Minibinder variants against a Halobacteriales methylated-DNA--protein-cysteine methyltransferase

An arginine, projecting from a strand among small and hydrophobic residues, was the most distinctive feature of this site on the methylated-DNA--protein-cysteine methyltransferase from Halobacteriales. The binder was a helical miniprotein of 72 residues.

Target sequence: MEPAGIYARAIDYLDRYVQVGLAGDRIIAVSFPETPANDAATDHPLLDRLEAYFEGEPVSFESETVALTMATDHRDVLETLRSVPYGEGITVEALTRMTPGLDPDAEADVRLVRSALAENPVPLVVPDHRVRDGPSGAPPGVEQKLRSIEGLA

Starting binder sequence: MSERSKKIIEKAERIVKEVLEEFGLEPSSLSEDFLEDFEAIAEYLVAVNPGASYEEIKEEMRKILKKALGLQ

Computed backbone of the complex, before any changes:
Amino acid sequence: MEPAGIYARAIDYLDRYVQVGLAGDRIIAVSFPETPANDAATDHPLLDRLEAYFEGEPVSFESETVALTMATDHRDVLETLRSVPYGEGITVEALTRMTPGLDPDAEADVRLVRSALAENPVPLVVPDHRVRDGPSGAPPGVEQKLRSIEGLA
Amino acid sequence: MSERSKKIIEKAERIVKEVLEEFGLEPSSLSEDFLEDFEAIAEYLVAVNPGASYEEIKEEMRKILKKALGLQ
């Protein structure tokens, strides 16, 4: 088992790194910096899967263990989003309807869903880019590239 | 497991215990999934912040717990 820490790998398609924070096999954070953390390690099975994703392989991250310690309502949104498969896009309205206890006709619930997407600590792994009309935890340029990989508009 | 990794885990476990006690929470009163996530974040923060003091990491864990509970 690799130690807790930061792992990163250069991704040519992004002109950036994919960087993950891990404790054991649990994913804490995903980011896409131009320069990796100083002591980032470069060898982890998750990085191999991430690299394959950026090379166009339809990799699923649904089974990865993710740390989600935000308030229950935000957590429920992000857990629901994890079930949206590679290459499928949905709307904020659809995600709201899919999330237990939320109502897409309630403006407060729609705002809650948008907030959860914007504050997503693990973009890509929790696939906010598959929500066509919502914000993302990833930089806008990265979000667009994730959509392009999966054939989403 | 390396001696460094054992020390990181022990420090993280102590921080989690102390922070939960400050909020009056028993580990058994939390969902197992939340507790596992909270402990993993503590381990991560200890590992990636070797220059941070014990209290600085505790303060970050307090902030995380407050957000999770819907507090300010």

The binder's second helix lay across the site. Its Glu36 and Asp37 paired with that arginine, target Arg26, while its Tyr44 rested on the neighbouring strands. All structures and binding outcomes here were computed, and experiments might show something different. Each design was made from, and compared with, the best binder so far, called the parent sequence.

1. Tyr44Val replaced the helix 2 ring that lay on target Gly5, Ile6, Gly21 and Ile28. The design was a far poorer predicted binder and could not be placed reliably. Glycines leave a sheet's surface open, and valine was probably too short to cover it.

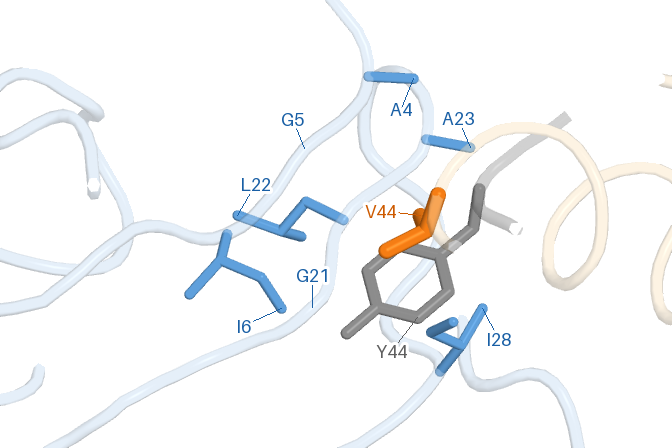
Binder mutation Tyr44Val is shown with the old side chain gray, the new one orange, and target residues including Ile6, Gly21 and Ile28 blue. These views use one predicted model apiece and draw its polar contacts as dashes; some don't hold up in repeat predictions, and the text doesn't count them.

2. Ile41Tyr/Val48Thr changed two helix 2 residues, the first touching target Ile28, Ala67 and Thr69, the second Gly5 and Ile6. The pair came out ahead in the prediction and became the parent sequence. Tyr41 kept target Ile28 and Thr69, and Thr48 sat where the similarly shaped valine had. These contacts did not explain the gain, and neither mutation could be credited alone.

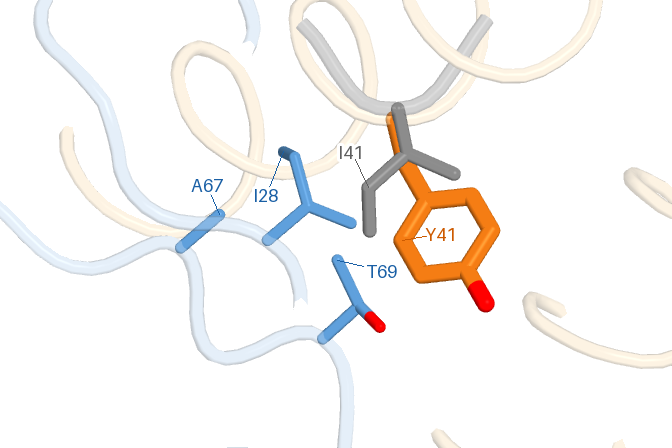
Binder Ile41Tyr is shown beside target Ile28, Ala67 and Thr69.

3. Arg4Leu altered a helix 1 residue with no lasting target contact. The prediction hardly moved, and the parent sequence stayed. Leucine found no steady partner either.

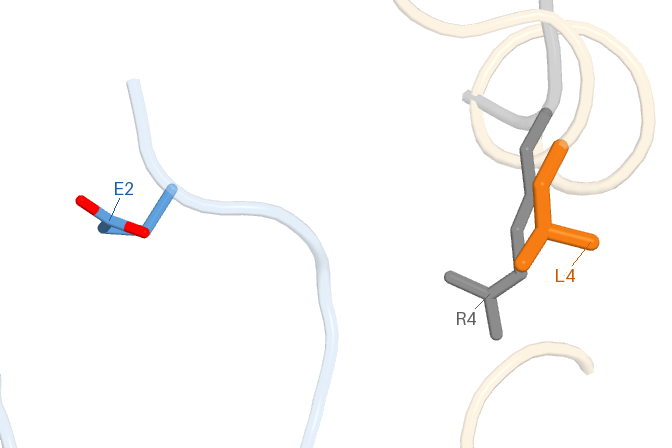
Binder Arg4Leu is shown with target Glu2.

4. Lys67His, in helix 3, replaced a lysine salt-bridged to target Glu119. This design was inferior by the score. Histidine only grazed target Ala71 and Glu119, presumably because a shorter, mostly neutral side chain could not sustain the ion pair.

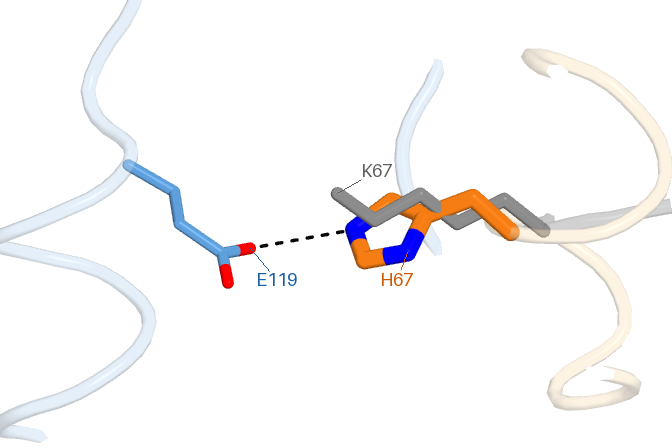
Binder Lys67His is shown with target Glu119.

5. Asp37Thr/Ala40Leu changed the middle of helix 2. Asp37 had bridged target Arg26 and Arg75, rested against Ala67 and Leu68, and hydrogen-bonded to the Leu68 backbone, while binder Ala40 lay against Arg26. The design came out far behind in the prediction, with no dependable pose. Lost charge, crowding beside the arginine, or both could have been responsible.

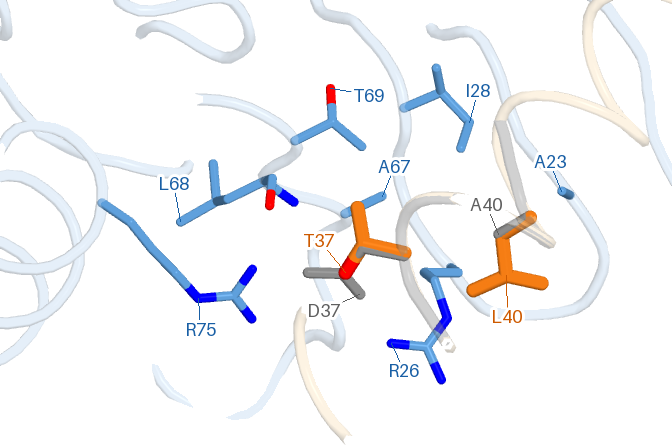
Binder Asp37Thr/Ala40Leu is laid onto the parent's pose beside target Arg26, Leu68 and Arg75.

6. Ile9Met/Ala47Leu involved a helix 1 residue without a steady partner and a helix 2 alanine touching target Ala4. The result was a much poorer predicted binder whose position was uncertain. Leucine probably did not fit where two alanines had met, although the mutations were not separated.

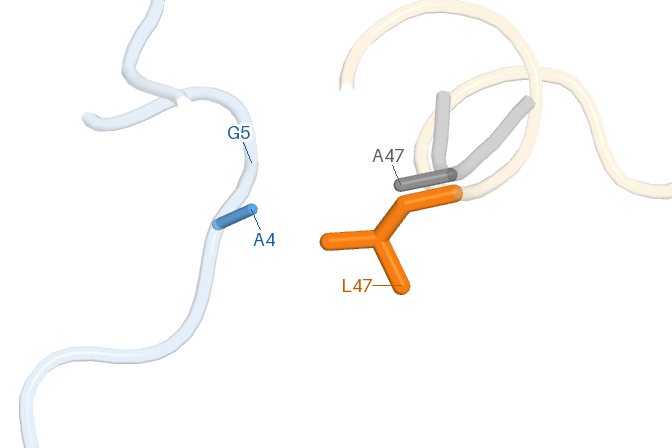
Binder Ala47Leu is shown with target Ala4 and Gly5.

7. Ala40Leu/Ala68Asp replaced the helix 2 alanine on target Arg26 and the helix 3 alanine on target Met70. By the score, it was far inferior. Leu40 met target Ala23 instead, Asp68 merely brushed Thr72, and binder Phe34 and Lys67 lost target Thr69 and Glu119, respectively. Both Leu40 designs had fared badly, suggesting limited room, though a carboxylate facing methionine may also have been costly.

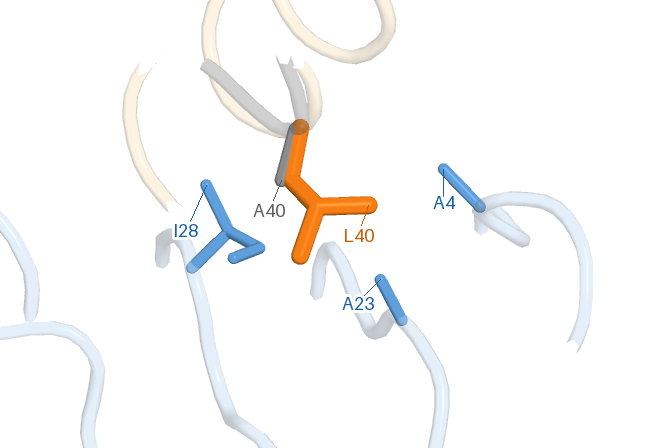
Binder Ala40Leu is shown with target Ala4, Ala23 and Ile28, the old binder laid onto the new pose.

8. Glu43Met/Thr48Ser changed a helix 2 glutamate that skimmed target Ala4 and Ala23, and the threonine on target Gly5 and Ile6. It came out behind in the prediction. Met43 settled on target Ala23, but Ser48 kept only Ile6, and binder Ala40 left Arg26. Losing the threonine methyl may have loosened this end of the helix, though methionine could also have contributed.

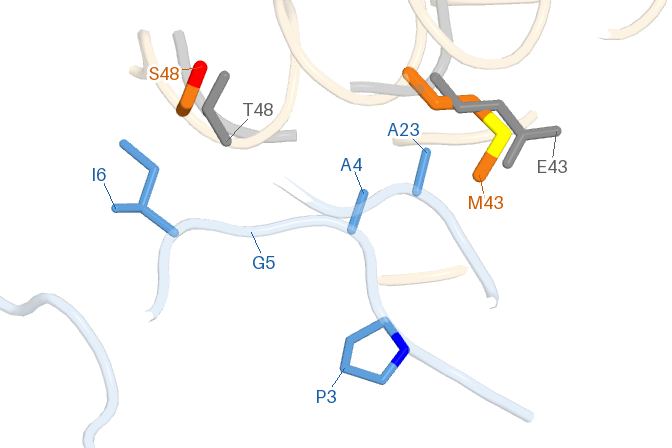
Binder Glu43Met/Thr48Ser is shown with target Ala4, Gly5, Ile6 and Ala23.

9. Asp33Glu lengthened a helix 2 acid that scarcely reached target Arg75. The design was about level by the score and was not kept. Glu33 did form a salt bridge with Arg75, but the cost of ordering and desolvating it may have cancelled the benefit.

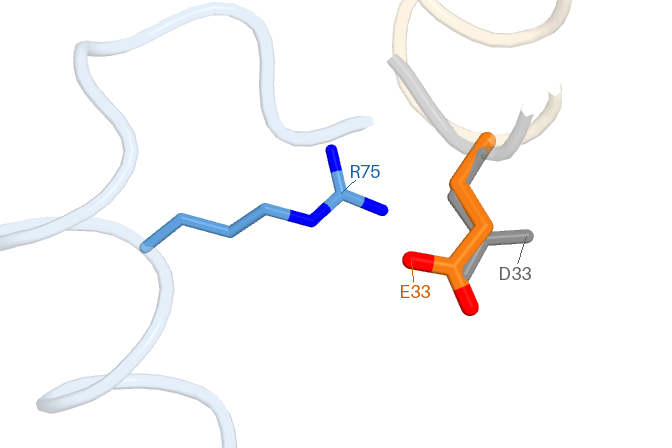
Binder Asp33Glu is shown with target Arg75.

10. Glu43Leu replaced the glutamate lying loosely by target Ala4 and Ala23. This was a better predicted binder and became the parent sequence. Leu43 packed against target Pro3, as binder Ile9 now did too. A nonpolar side chain probably suited the proline and alanines better than a charge, and may have helped helix 1 join in.

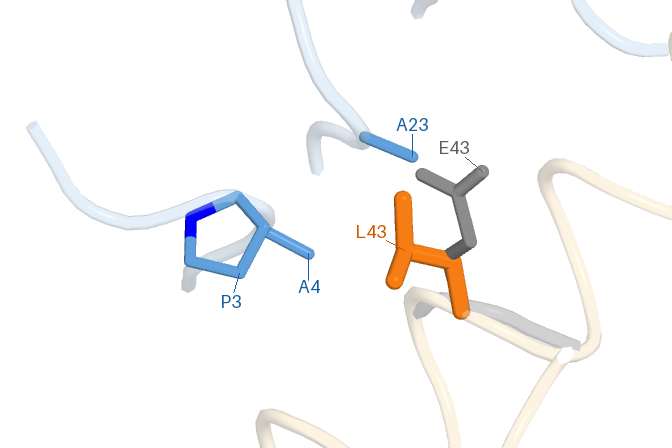
Binder Glu43Leu is shown with target Pro3, Ala4 and Ala23.

11. Ala68Ile enlarged a helix 3 residue in light contact with target Thr69, Met70 and Ala71. The prediction put it behind the parent sequence. Ile68 pressed on Thr69 and Met70, but binder Phe34 lost Thr69 and Asp37 lost its packing against target Leu68. A side chain branched close to the backbone may have nudged this loop away from helix 2.

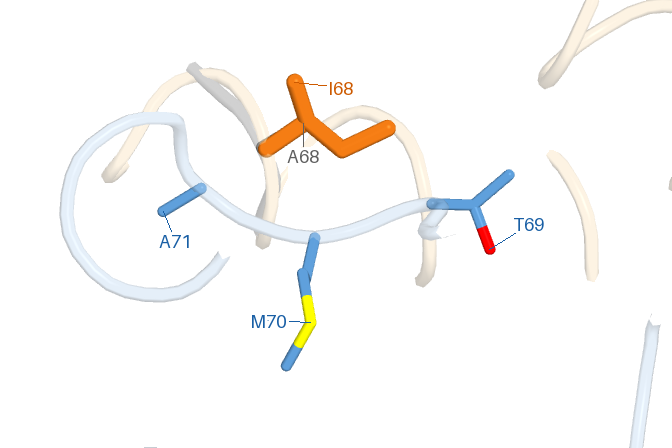
Binder Ala68Ile is shown with target Thr69, Met70 and Ala71.

12. Tyr44Phe removed the hydroxyl from the ring covering target Ile6, Gly21 and Ile28. Predicted binding was essentially unchanged, so tyrosine stayed. Phenylalanine held the same partners and added target Ala4, suggesting that the ring mattered and the hydroxyl was dispensable.

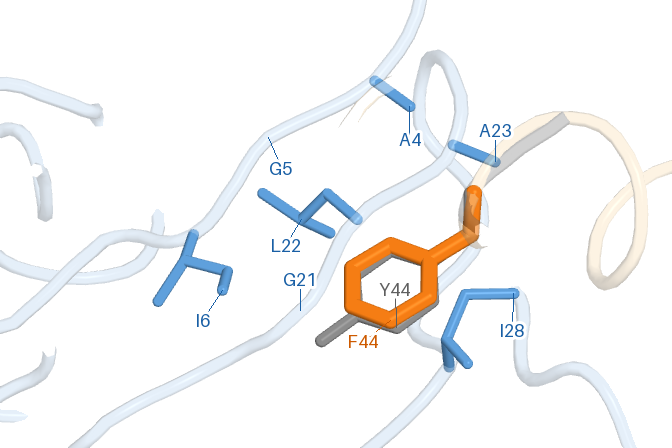
Binder Tyr44Phe is shown with target Ala4, Ile6, Gly21 and Ile28.

13. Ile8Lys/Glu36Asp/Asp37Asn/Ala68Val spanned all three helices. Ile8 had touched target Pro3, both acids had paired with Arg26, Asp37 also with Arg75, and Ala68 had skimmed the loop around Met70. The design was a poorer predicted binder. Lys8 paired with target Glu2, Asp36 kept Arg26, and Val68 met Met70. Asn37 retained the hydrogen bond to target Leu68 but neither salt bridge, and binder Arg4, Phe34 and Lys67 lost contacts. Neutralising position 37 was one plausible cause among several.

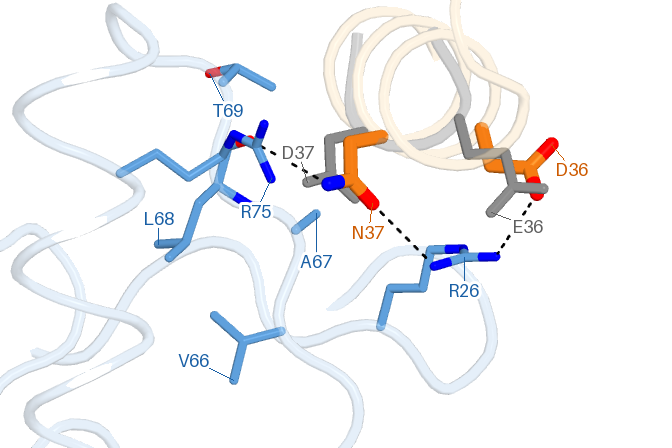
Binder Glu36Asp/Asp37Asn is shown with target Arg26, Leu68 and Arg75.

14. Asp33Tyr/Tyr41Ile/Tyr44Phe/Ala68Met changed the residues lightly touching target Arg75 and the Met70 loop, along with the tyrosines that shared target Ile28. It was superior by the score and became the parent sequence. Tyr33 lay against target Arg75, Ile41 kept Thr69, Phe44 covered the same strands, and Met68 rested on Thr69 and Met70. Binder Ile64 gained Thr69, and Lys67 exchanged its salt bridge for a backbone-to-backbone hydrogen bond with target Ala71. Binder Phe34 and Asp37 lost the same packing as with Ala68Ile, so closer engagement of helix 3 may have compensated, though no single mutation could be credited.

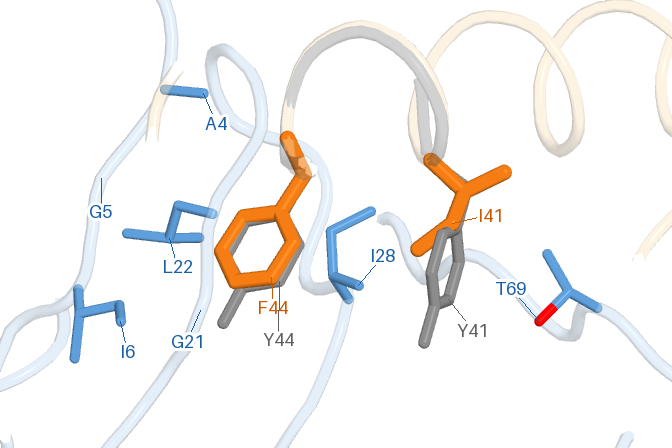
Binder Tyr41Ile/Tyr44Phe is shown with target Ile6, Gly21, Ile28 and Thr69.

15. Tyr33Arg/Glu36Leu/Asp37Asn/Phe44Gly replaced helix 2 residues facing target Arg26 and Arg75, plus the ring over target Gly21. The design fell far behind in the prediction, and no reliable complex emerged. It had removed two acids, put a positive charge near Arg75 and uncovered the strands, any of which could have hurt.

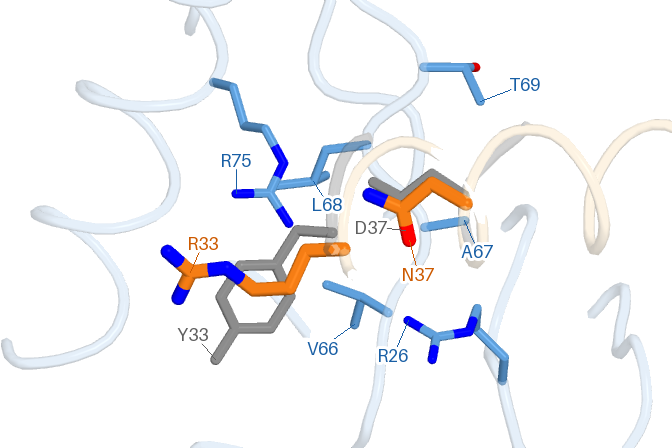
Binder Tyr33Arg/Asp37Asn is laid onto the parent's pose beside target Arg26, Leu68 and Arg75.

16. Ile9Val trimmed a helix 1 residue resting on target Pro3. It was a comparable predicted binder and was not carried forward. Valine only just reached the proline, so close packing there seemed to add little.

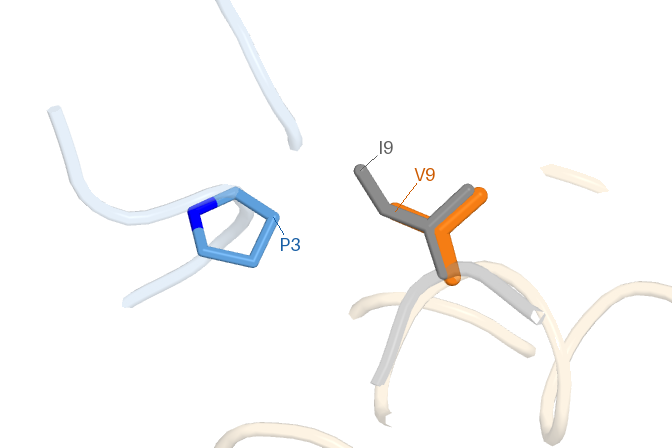
Binder Ile9Val is shown with target Pro3.

17. Glu26Asp/Thr48Met/Glu59Ala/Lys67Arg changed two acids without steady target contacts, in a loop and helix 3, the threonine on target Gly5 and Ile6, and the lysine whose backbone bonded to target Ala71. The combination was inferior by the score. Met48 and Arg67 kept those contacts, and Arg67 added hydrogen bonds to target Thr69. Nothing in the contacts accounted for the decline.

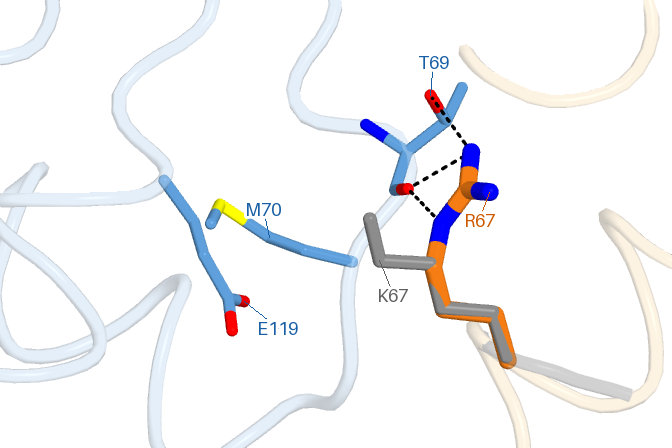
Binder Lys67Arg is shown with target Thr69, Met70 and Glu119.

18. Ile8Val/Leu43Phe/Phe44His/Lys67Arg altered two residues on target Pro3, the ring on target Ile6, Gly21 and Ile28, and the lysine bonded to target Ala71. This was a far poorer predicted binder. His44 hydrogen-bonded to the target Leu22 backbone but lost Ile6, Phe43 lay on Ala4 and Ala23, and Arg67 traded Ala71 for Thr69. Binder Ile41 gained target Ile28, but helix 1 let go of Pro3 and Ala40 left Arg26. A polar ring at 44 and extra bulk at 43 may together have unseated the binder.

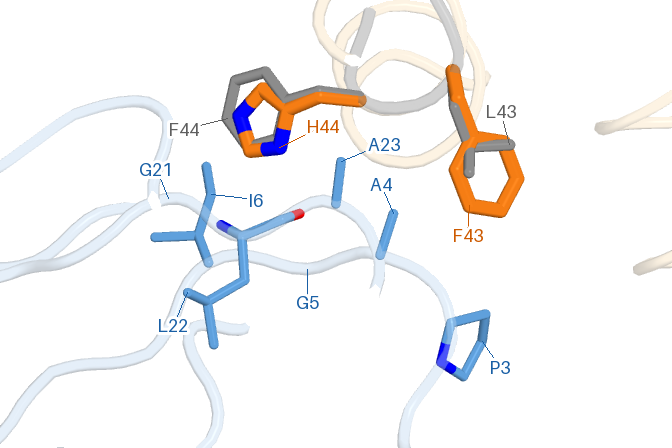
Binder Leu43Phe/Phe44His is shown with target Pro3, Ile6, Gly21, Leu22 and Ala23.

The best overall was design 14, a far better predicted binder than the start. It carried Asp33Tyr/Glu43Leu/Tyr44Phe/Val48Thr/Ala68Met, position 41 having returned to isoleucine.

Final binder sequence: MSERSKKIIEKAERIVKEVLEEFGLEPSSLSEYFLEDFEAIALFLVATNPGASYEEIKEEMRKILKKMLGLQ

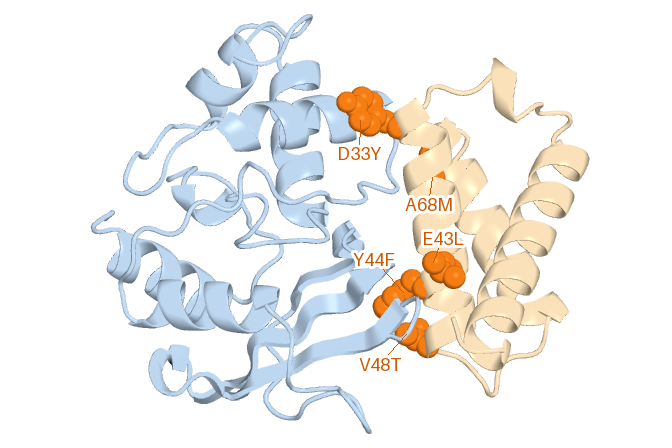
The final complex is shown with the target pale blue, the binder pale orange, and side chains that differ from the start as orange spheres.

The predictions favored an interface carried by binder helix 2, with phenylalanine or tyrosine at 44 over target Ile6, Gly21 and Ile28, and leucine rather than glutamate at 43 beside target Pro3. On evidence from combined mutations only, they also favored aspartate at 37 between target Arg26 and Arg75, with an acid beside it at 36, alanines at the close approaches 40 and 47, and threonine at 48. At the edges, the best binder set Tyr33 against target Arg75 and ran Ile41, Lys67 and Met68 along the loop from target Thr69 to Ala71. The clearest things to avoid were valine at 44, histidine at 67 and isoleucine at 68. Designs that neutralised 37, put leucine at 40 or 47, or placed glycine or histidine at 44 were also predicted to bind less well.